Side-chain edits to a nanobody directed at a glutaredoxin-like protein

The starting design is a 120-residue nanobody that sits against a glutaredoxin-like protein from Boreoeutheria, using CDR1, CDR2, CDR3 and part of its framework. All structures and outcomes described here are computed predictions, untested by experiment. Residues are numbered sequentially along each chain rather than by an antibody scheme.

Target: MLWFQGNSMQLAKHSFLLLLRNLSASKTALPVLTLFTKDPCPLCDEAKEVLEPYRNRFILQEVDITLPENSAWYDRYKFDIPVFHLNGQFLMMHRVNLSKLEKQLQKLEQQGAGG

Starting design: EVQLVESGGGLVQAGGSLRLSCAASGFTISGLSAYWYRQAPGKEREWVAAINSGGRTNYADSVKGRFTISRDNSKNTVYLQMNSLKPEDTAVYYCNVEKEIARGFYEDYWGQGTQVTVSS

Computed backbone of the complex, before any changes:
């Protein structure tokens, strides 16, 4: 698997020192669920609560849209948070849709079963 | 019977425009969020645009500024105006409407899709 080989030497500058920390070679990598959020965000807190039973099926990445480095996300999503992407692709906004999440997780888990 | 039916697809030259319609029957879209997705040959279905019950819109980066989602609740219909079309917009376009049935659980309605082909 090229991912575990991590072997482009020019990509050594980009270097898989970022190597998915302690990545298990036999384990299918979990999808990344990105939550676009801010502090405070009661709807974002509620969304995370709804997601709690599913936490073992994805890695939660939180992006605070109010930080200066995230100004493009702020401009896009400031009125729509919480917003979720799954592996970089838009999934849902405003409220968690567990039906969509489950369908996408099952699809990815089936595709990843061979890996 | 519950249906979403997309129409308005077709063949168009690059730079041209098309308007897609998504007509709902068997349920009312007022109060629901609606979405457009597309799927090019050999690719995953991808989100294109969203409109919530209050009319607030959001777009994928690849179409922002060129596509406009809208709704007419009196006609139970969602639209996608596509301007400045590019060959990369070639795909089957799908309408999706979400209806919450319990906290966090939704019925998702999907249309069968309409083909959009953009030639250079």
């Amino acid at each position: 698997m090229l991912w575990f080989q991590g072997n482009s030497m020019q990509l050594a500058k980009h270097s898989f020192l970022l190597l998915l920390r302690n990545l298990s070679a036999s384990k299918t990598a979990l999808p990344v669920l990105t939550l676009f959020t801010k502090d405070p965000c009661p709807l974002c807190d509620e969304a995370k609560e709804v997601l709690e039973p599913y936490r073992n099926r994805f890695i939660l990445q939180e992006v605070d849209i109010t930080l200066p480095e995230n100004s493009a996300w702020y401009d896009r999503y400031k009125f729509d948070i919480p917003v979720f992407h799954l592996n970089g692709q838009f999934l849902m906004m405003h409220r968690v849709n567990l039906s969509k999440l489950e369908k996408q997780l099952q699809k990815l888990e089936q595709q990843g079963a061979g890996g | 019977e519950v249906q979403l039916v997309e129409s308005g697809g077709g063949l168009v030259q690059a730079g041209g425009s098309l308007r897609l319609s998504c007509a709902a029957s068997g349920f009312t879209i007022s109060g629901l969020s609606a979405y457009w997705y597309r799927q090019a040959p050999g690719k995953e279905r991808e989100w294109v645009a969203a409109i919530n019950s209050g009319g607030r819109t959001n777009y994928a980066d690849s179409v922002k500024g060129r596509f406009t989602i809208s709704r007419d609740n009196s006609k139970n219909t969602v639209y996608l105006q596509m301007n400045s079309l590019k060959p990369e917009d070639t795909a089957v376009y799908y309408c999706n409407v979400e209806k919450e049935i319990a906290r966090g659980f939704y019925e998702d309605y999907w249309g069968q899709g309409t083909q959009v082909t953009v030639s250079s």

The binder's Tyr35 and Trp47 rest on Phe90 in a target strand. In CDR2, Arg56 and Asn58 meet the target's loop residue Asp80, while Asn52 lies against the target's His94. CDR3 runs along the target from Asn97 to Lys100, and its Arg103 forms salt bridges with the target's Glu46 and Glu49. Each candidate is made from, and compared with, the best design so far, called the parent.

Once Tyr59Gln and Asp108Trp are in the sequence, predicted affinity is lower. In the parent, Tyr59 of CDR2 only grazes the target's Arg76, while Asp108 of CDR3 lies against the target's Lys100. Tryptophan puts a bulky, neutral ring where an acid complemented that lysine, which may be the problem. The candidate cannot be placed reliably, however, and neither edit is tested alone.

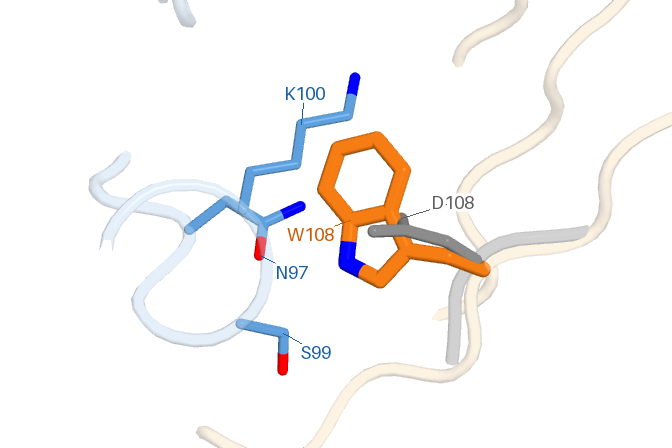
Asp108Trp laid onto the parent's pose near target Asn97, Ser99 and Lys100, with the old side chain gray, the new one orange and target residues blue. Dashes in these pictures mark polar contacts in a single prediction; the text follows the consensus of the predictions, so the two can differ.

Tyr35Ile with Glu98Ile amounts to a downgrade in predicted binding. Tyr35 of CDR1 packs against the target's Phe90, and Glu98 of CDR3 hydrogen-bonds to the target's Asn97 and forms a salt bridge with its Lys100. Isoleucine offers neither an aromatic face nor a charge, so either loss could explain why no dependable binding mode emerges.

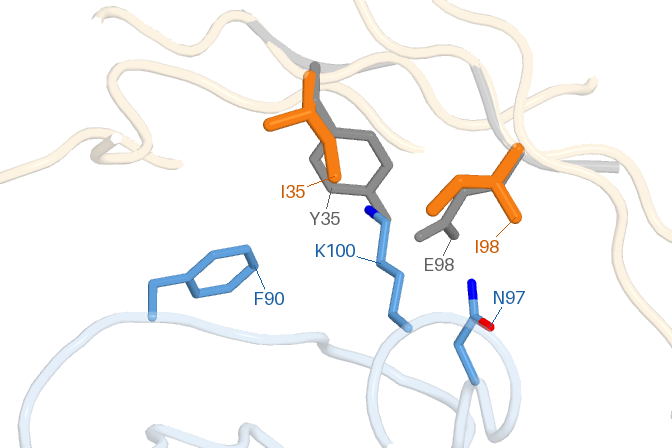
Glu98Ile and Tyr35Ile laid onto the parent's pose, with target Phe90, Asn97 and Lys100.

Given Glu100Gly and Phe105Lys, both in CDR3, the candidate is expected to fall short of the parent in binding the target, and its placement is uncertain. The binder's Glu100 only brushes the target's Arg95, but Phe105 covers the target's Leu98. Lysine would bring a charge to that nonpolar contact, and glycine may loosen the loop.

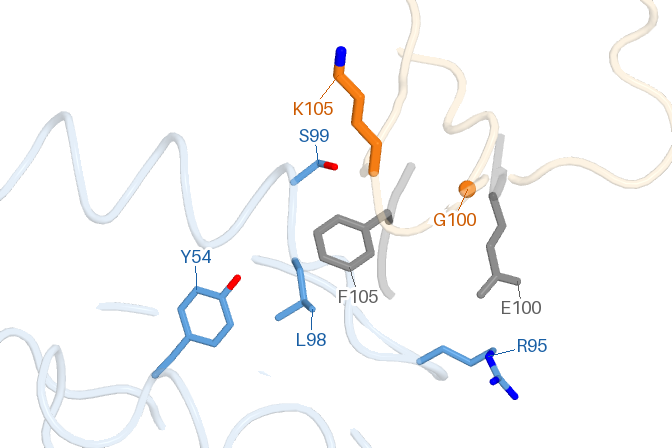
Phe105Lys and Glu100Gly laid onto the parent's pose, with target Tyr54, Arg95, Leu98 and Ser99.

According to the prediction, Tyr35Lys and Tyr106Phe make the binder worse at holding the target. Tyr106 of CDR3 rests on the target's Asn97 and makes a backbone hydrogen bond to its Ser99, both of which phenylalanine could in principle keep. Losing the ring beside the target's Phe90 looks the more disruptive change, though with no reliable pose this is only an inference. The starting design remains the parent.

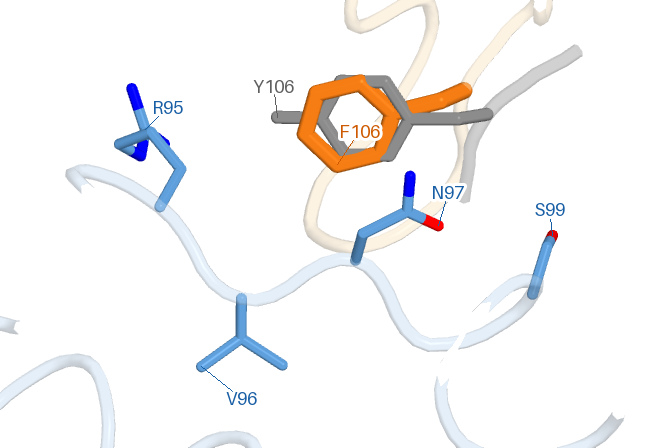
Tyr106Phe with target Arg95, Val96, Asn97 and Ser99.

With Asn52Leu and Gly104Arg in place, predicted affinity is much higher. Leu52 in CDR2 keeps the contact with the target's His94 and extends it to Met93, a good match for a nonpolar side chain. In CDR3, Gly104 offered only a backbone hydrogen bond to the target's Leu98. Arginine retains this and lays its long side chain against the target's Val50 and Leu98. The added packing at the two sites plausibly outweighs the closeness of Arg104 to the target's like-charged Arg95 and the loss of a hydrogen bond from framework Tyr37 to the target's Lys100. Both edits carry forward in the new parent.

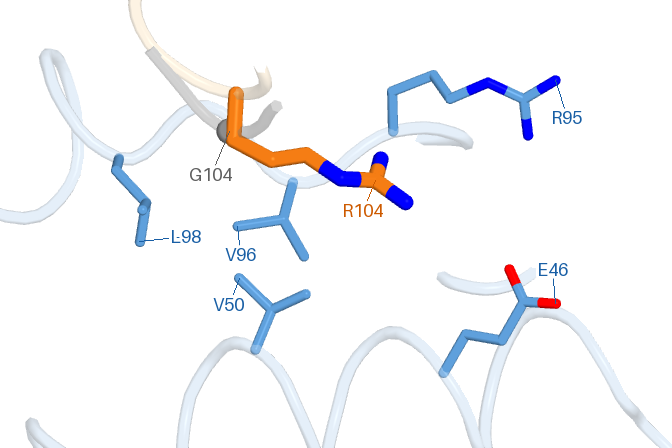
Gly104Arg with target Glu46, Val50, Arg95, Val96 and Leu98.

Tyr59Lys with Ile101Val is best regarded as neutral for predicted binding. Lysine, like tyrosine, only skims the target's Arg76, and CDR3 position 101 has no steady contact with either side chain. Elsewhere, the binder's Arg104 gains packing on the target's Glu46 and escapes the nearby charge of Arg95, but loses its backbone bond to Leu98. The binder's Asn58 also leaves the target's Tyr77. These shifts may roughly cancel, and the parent is kept.

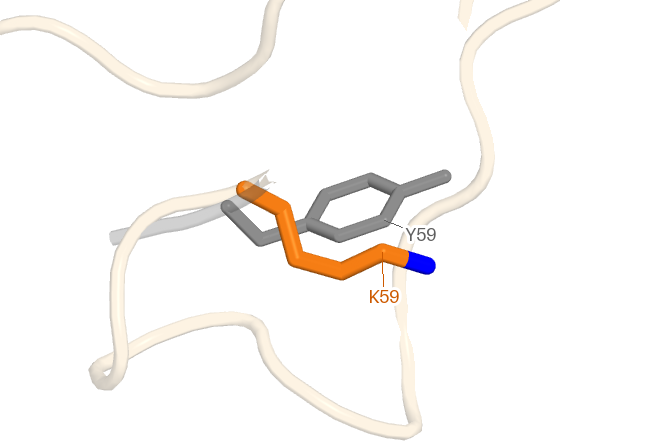
Tyr59Lys, with no target residue close enough to be drawn.

Carrying Ile101Val and Arg103Thr, the next candidate is expected to roughly equal the parent in binding. In this parent, Arg103 no longer holds a steady contact, so replacing it gives up little. Threonine lightly touches the target's Arg95, and Val101 remains without a steady partner. The binder's Glu100 now forms a salt bridge with that arginine and Tyr106 hydrogen-bonds to it, yet these additions bring no clear benefit. The parent is unchanged.

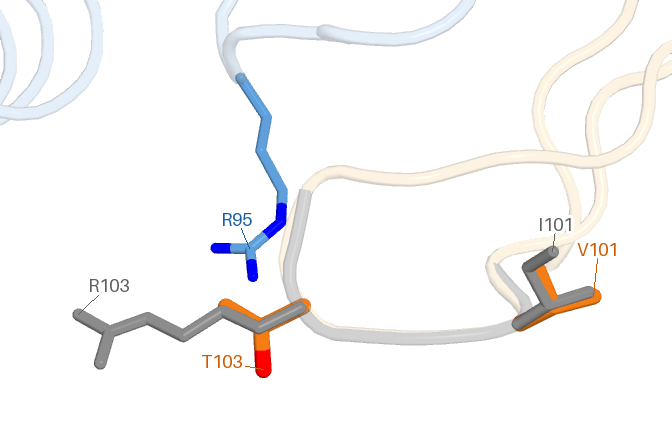
Arg103Thr and Ile101Val with target Arg95.

The prediction is that Tyr59Lys together with Arg103Thr makes the binder better at holding the target. Lys59 has no steady contact, and Thr103 again just touches the target's Arg95. The bonds from the binder's Glu100 and Tyr106 to Arg95 reappear, while framework Asp61 loses its salt bridge with the target's Arg76. Removing a positive charge near Arg95 may help, but the same new bonds accompanied the previous, neutral result, so the contacts do not fully explain the gain. Each edit was neutral when paired with Ile101Val, and neither can take sole credit. This candidate becomes the parent.

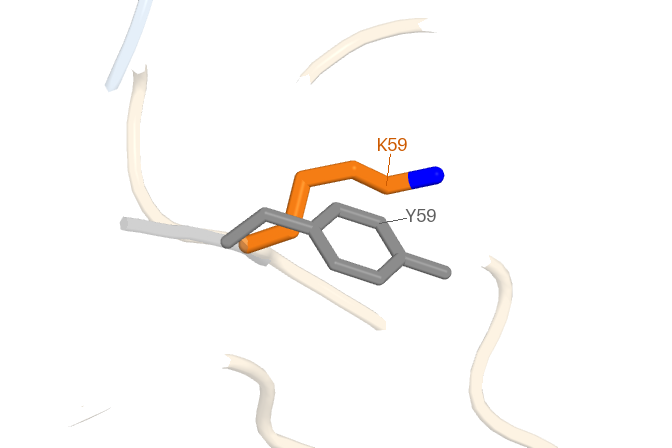
Tyr59Lys, shown without target residues because none lies close enough.

When Glu98Lys and Arg104Asn enter the sequence, predicted affinity is far lower, and no reliable pose is found. In the current parent, Arg104 forms a salt bridge with the target's Glu46 and packs against its Val50, Arg95, Val96 and Leu98. Asparagine lacks the length and charge to do the same. Glu98Lys, meanwhile, turns an attraction to the target's Lys100 into a likely repulsion.

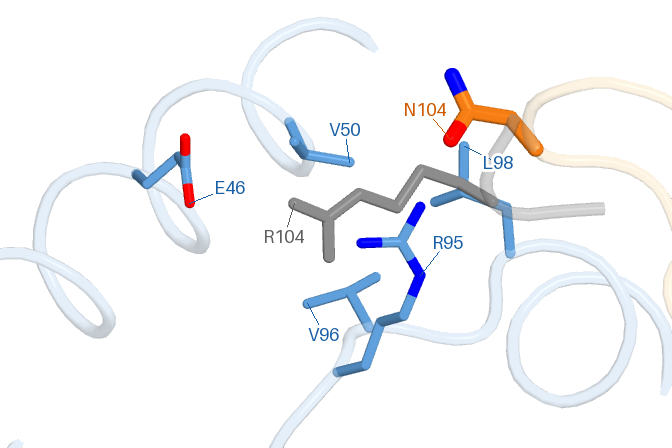
Arg104Asn laid onto the parent's pose, with target Glu46, Val50, Arg95, Val96 and Leu98.

Thr57Ile with Asn58Arg, both in CDR2, is a large downgrade in predicted binding. Thr57 has only glancing contact with the target's Asp80. Asn58 is more closely fitted, hydrogen-bonding to Asp80 and the backbone of the target's Arg76 while resting on its Met93. Arginine might seem a good partner for Asp80, but it is probably too long for a site suited to a small amide. The candidate's position on the target is unresolved.

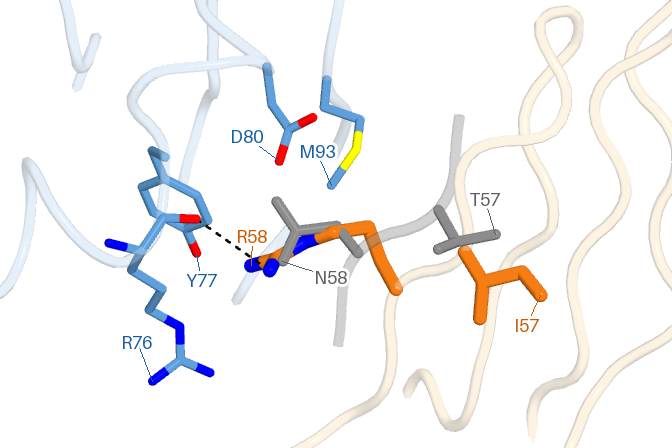
Asn58Arg and Thr57Ile with target Arg76, Tyr77, Asp80 and Met93.

Given Arg56Phe and Asp108Gly, the candidate is expected to bind far less well than the parent, and it finds no dependable pose. Arg56 both packs against the target's Phe79 and pairs with its Asp80. Phenylalanine could supply the packing but not the charge. Glycine also removes the acid beside the target's Lys100, so charge complementarity is probably lost in both regions.

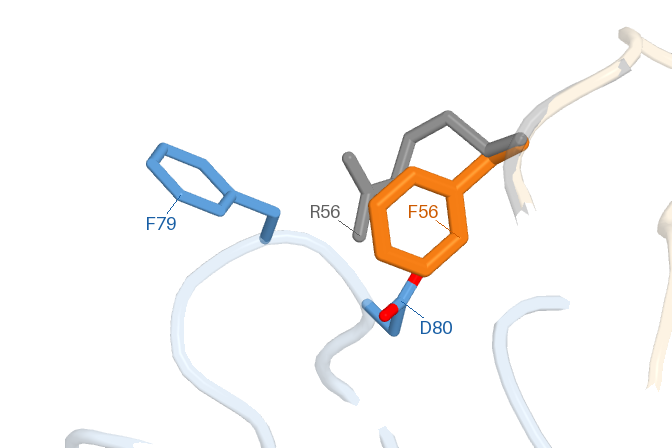
Arg56Phe laid onto the parent's pose, with target Phe79 and Asp80.

According to the prediction, Arg56Ala and Tyr106Met leave the binder much worse at holding the target. Ala56 gives up the target's Phe79 and Asp80 and merely brushes Arg76. Met106 packs against the target's Arg95, but without tyrosine's hydrogen bond to it or the contacts with Asn97 and Ser99. The binder shifts, gaining packing from Ser33, Ala50 and Leu52 on the target's Met93, Phe90 and Tyr77, respectively. This apparently does not repay the losses, which also include Trp47 on the target's Met93, Leu52 on its His94 and the bond from Asn58 to its Arg76 backbone.

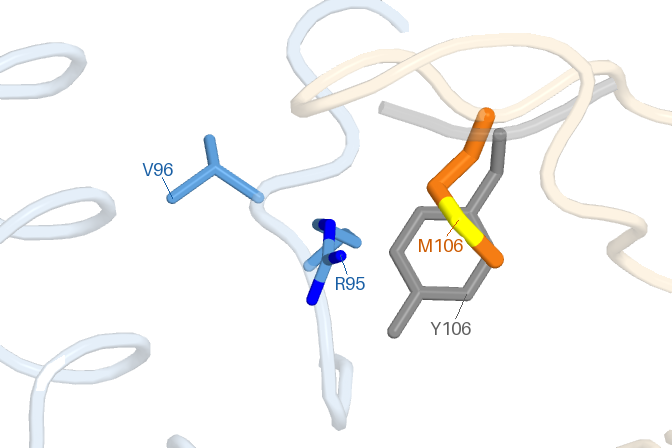
Tyr106Met with target Arg95 and Val96, the old binder laid onto the new pose.

Once Glu98Gln and Phe105Met are introduced, predicted affinity drops sharply and the placement becomes unreliable. Both edits look conservative. Glutamine, however, cannot form a salt bridge with the target's Lys100, and flexible methionine may cover the target's Leu98 less well than a flat ring. The result fits the earlier losses at these positions without separating their contributions.

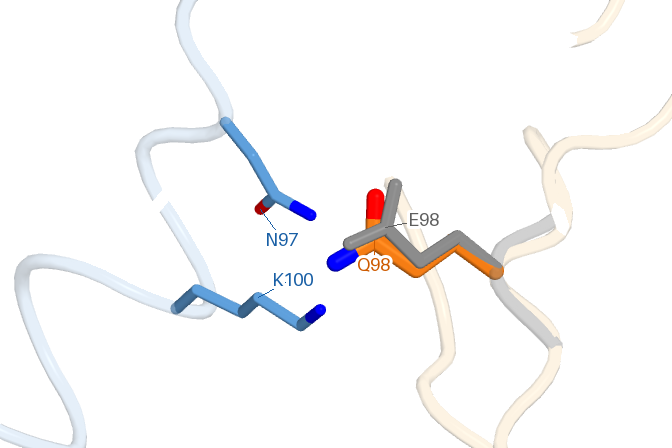
Glu98Gln laid onto the parent's pose, with target Asn97 and Lys100.

Arg56Asn with Tyr106Phe counts as a major downgrade in predicted binding. Asn56 barely reaches the target's Phe79 and Asp80, and the salt bridge is gone. Phe106 keeps the contacts with the target's Asn97 and Ser99 but has no hydroxyl for Arg95. The binder's Arg104 also loses contact with the target's Val96, while Asp61 regains its salt bridge with the target's Arg76. Aromatic, small and polar replacements for Arg56 have now all accompanied large losses, suggesting that both its length and its charge matter.

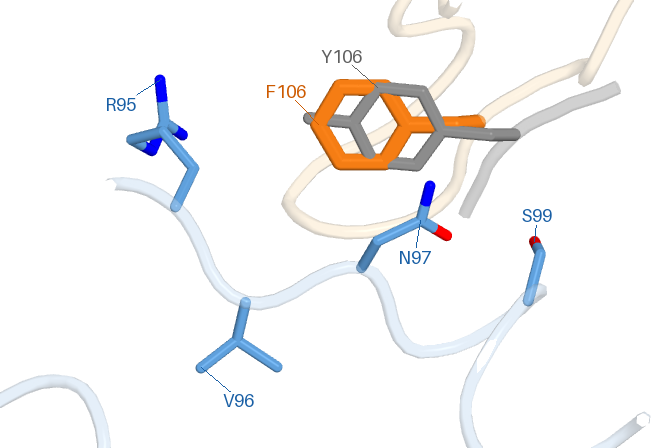
Tyr106Phe beside target Arg95, Val96, Asn97 and Ser99.

With Leu52Asn and Tyr106Phe, the candidate is expected to fall far short of the parent in binding. Restoring asparagine at position 52 gives up the target's Met93 and leaves only a light touch on His94. Phe106 again keeps its contacts with the target's Asn97 and Ser99 and loses the bond to Arg95. The salt bridge from Asp61 to the target's Arg76 returns without rescuing the design. The outcome is consistent with a useful role for Leu52, although the missing hydroxyl could also be responsible.

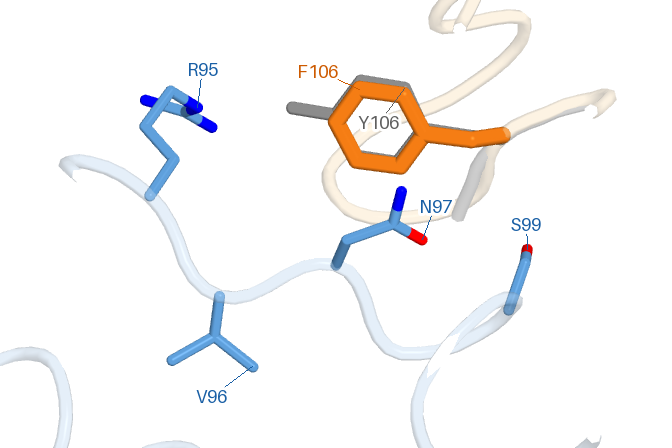
Tyr106Phe and the target stretch formed by Arg95, Val96, Asn97 and Ser99.

Arg104Thr and Tyr106Asn are predicted to make the binder much worse at holding the target. Thr104 retains packing only on the target's Val50, losing the salt bridge to Glu46 and the backbone bond to Leu98. Asn106 just skims the target from Arg95 to Asn97. Other contacts rearrange: the binder's Leu52, Asp61 and Asp108 gain interactions with the target's Asp80, Arg76 and Asn97, respectively, while packing by Trp47, Asp61 and Glu98 diminishes. The shorter side chains probably leave too much of the surface beneath CDR3 uncovered.

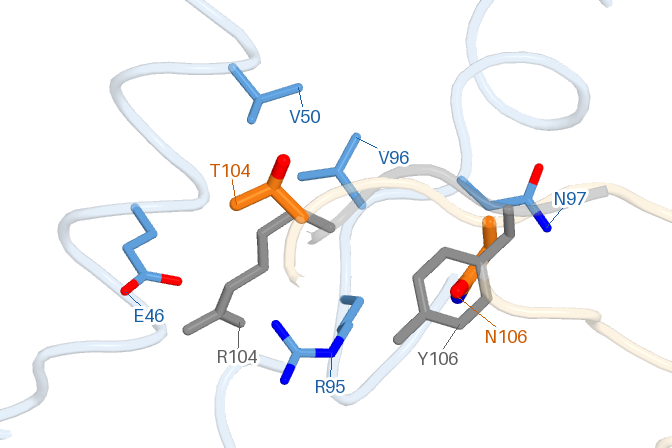
Arg104Thr and Tyr106Asn with target Glu46, Val50, Arg95, Val96 and Asn97, the old binder laid onto the new pose.

The best design overall carries Asn52Leu, Tyr59Lys, Arg103Thr and Gly104Arg. It is predicted to bind far better than the starting design, and its interface is modelled with confidence.

Final design: EVQLVESGGGLVQAGGSLRLSCAASGFTISGLSAYWYRQAPGKEREWVAAILSGGRTNKADSVKGRFTISRDNSKNTVYLQMNSLKPEDTAVYYCNVEKEIATRFYEDYWGQGTQVTVSS

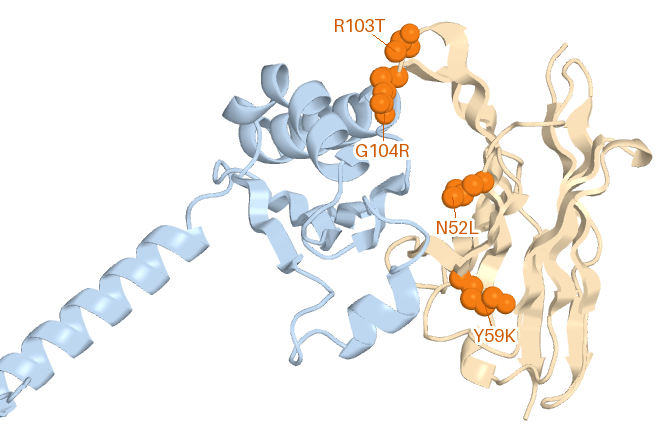
The whole final complex, with the target pale blue, the binder pale orange and the side chains that differ from the start as orange spheres.

Because every candidate contains paired edits, the preferences at single positions are inferences. In CDR3, the predictions favor a long, positive side chain at 104 that crosses the target's Val50 and Leu98 and reaches Glu46, an aromatic ring at 105 over Leu98, and tyrosine at 106 along Arg95, Asn97 and Ser99. They favor acids at binder positions 98 and 108 beside the target's Lys100. An acid at binder position 100 and threonine at 103 appear to suit the target's Arg95.

Outside CDR3, the predictions favor nonpolar leucine at 52 against the target's Met93 and His94, arginine at 56 for Phe79 and Asp80, and compact asparagine at 58 for Asp80 and the Arg76 backbone. Tyr35 and Trp47 supply aromatic packing on the target's Phe90. Binder positions 59 and 101 contribute little direct contact. The changes to avoid, on this computed evidence, are neutralizing or reversing the acids facing the target's Lys100, shortening Arg56 or Arg104, enlarging Asn58, and stripping the rings from positions 35, 105 and 106 or the hydroxyl from Tyr106.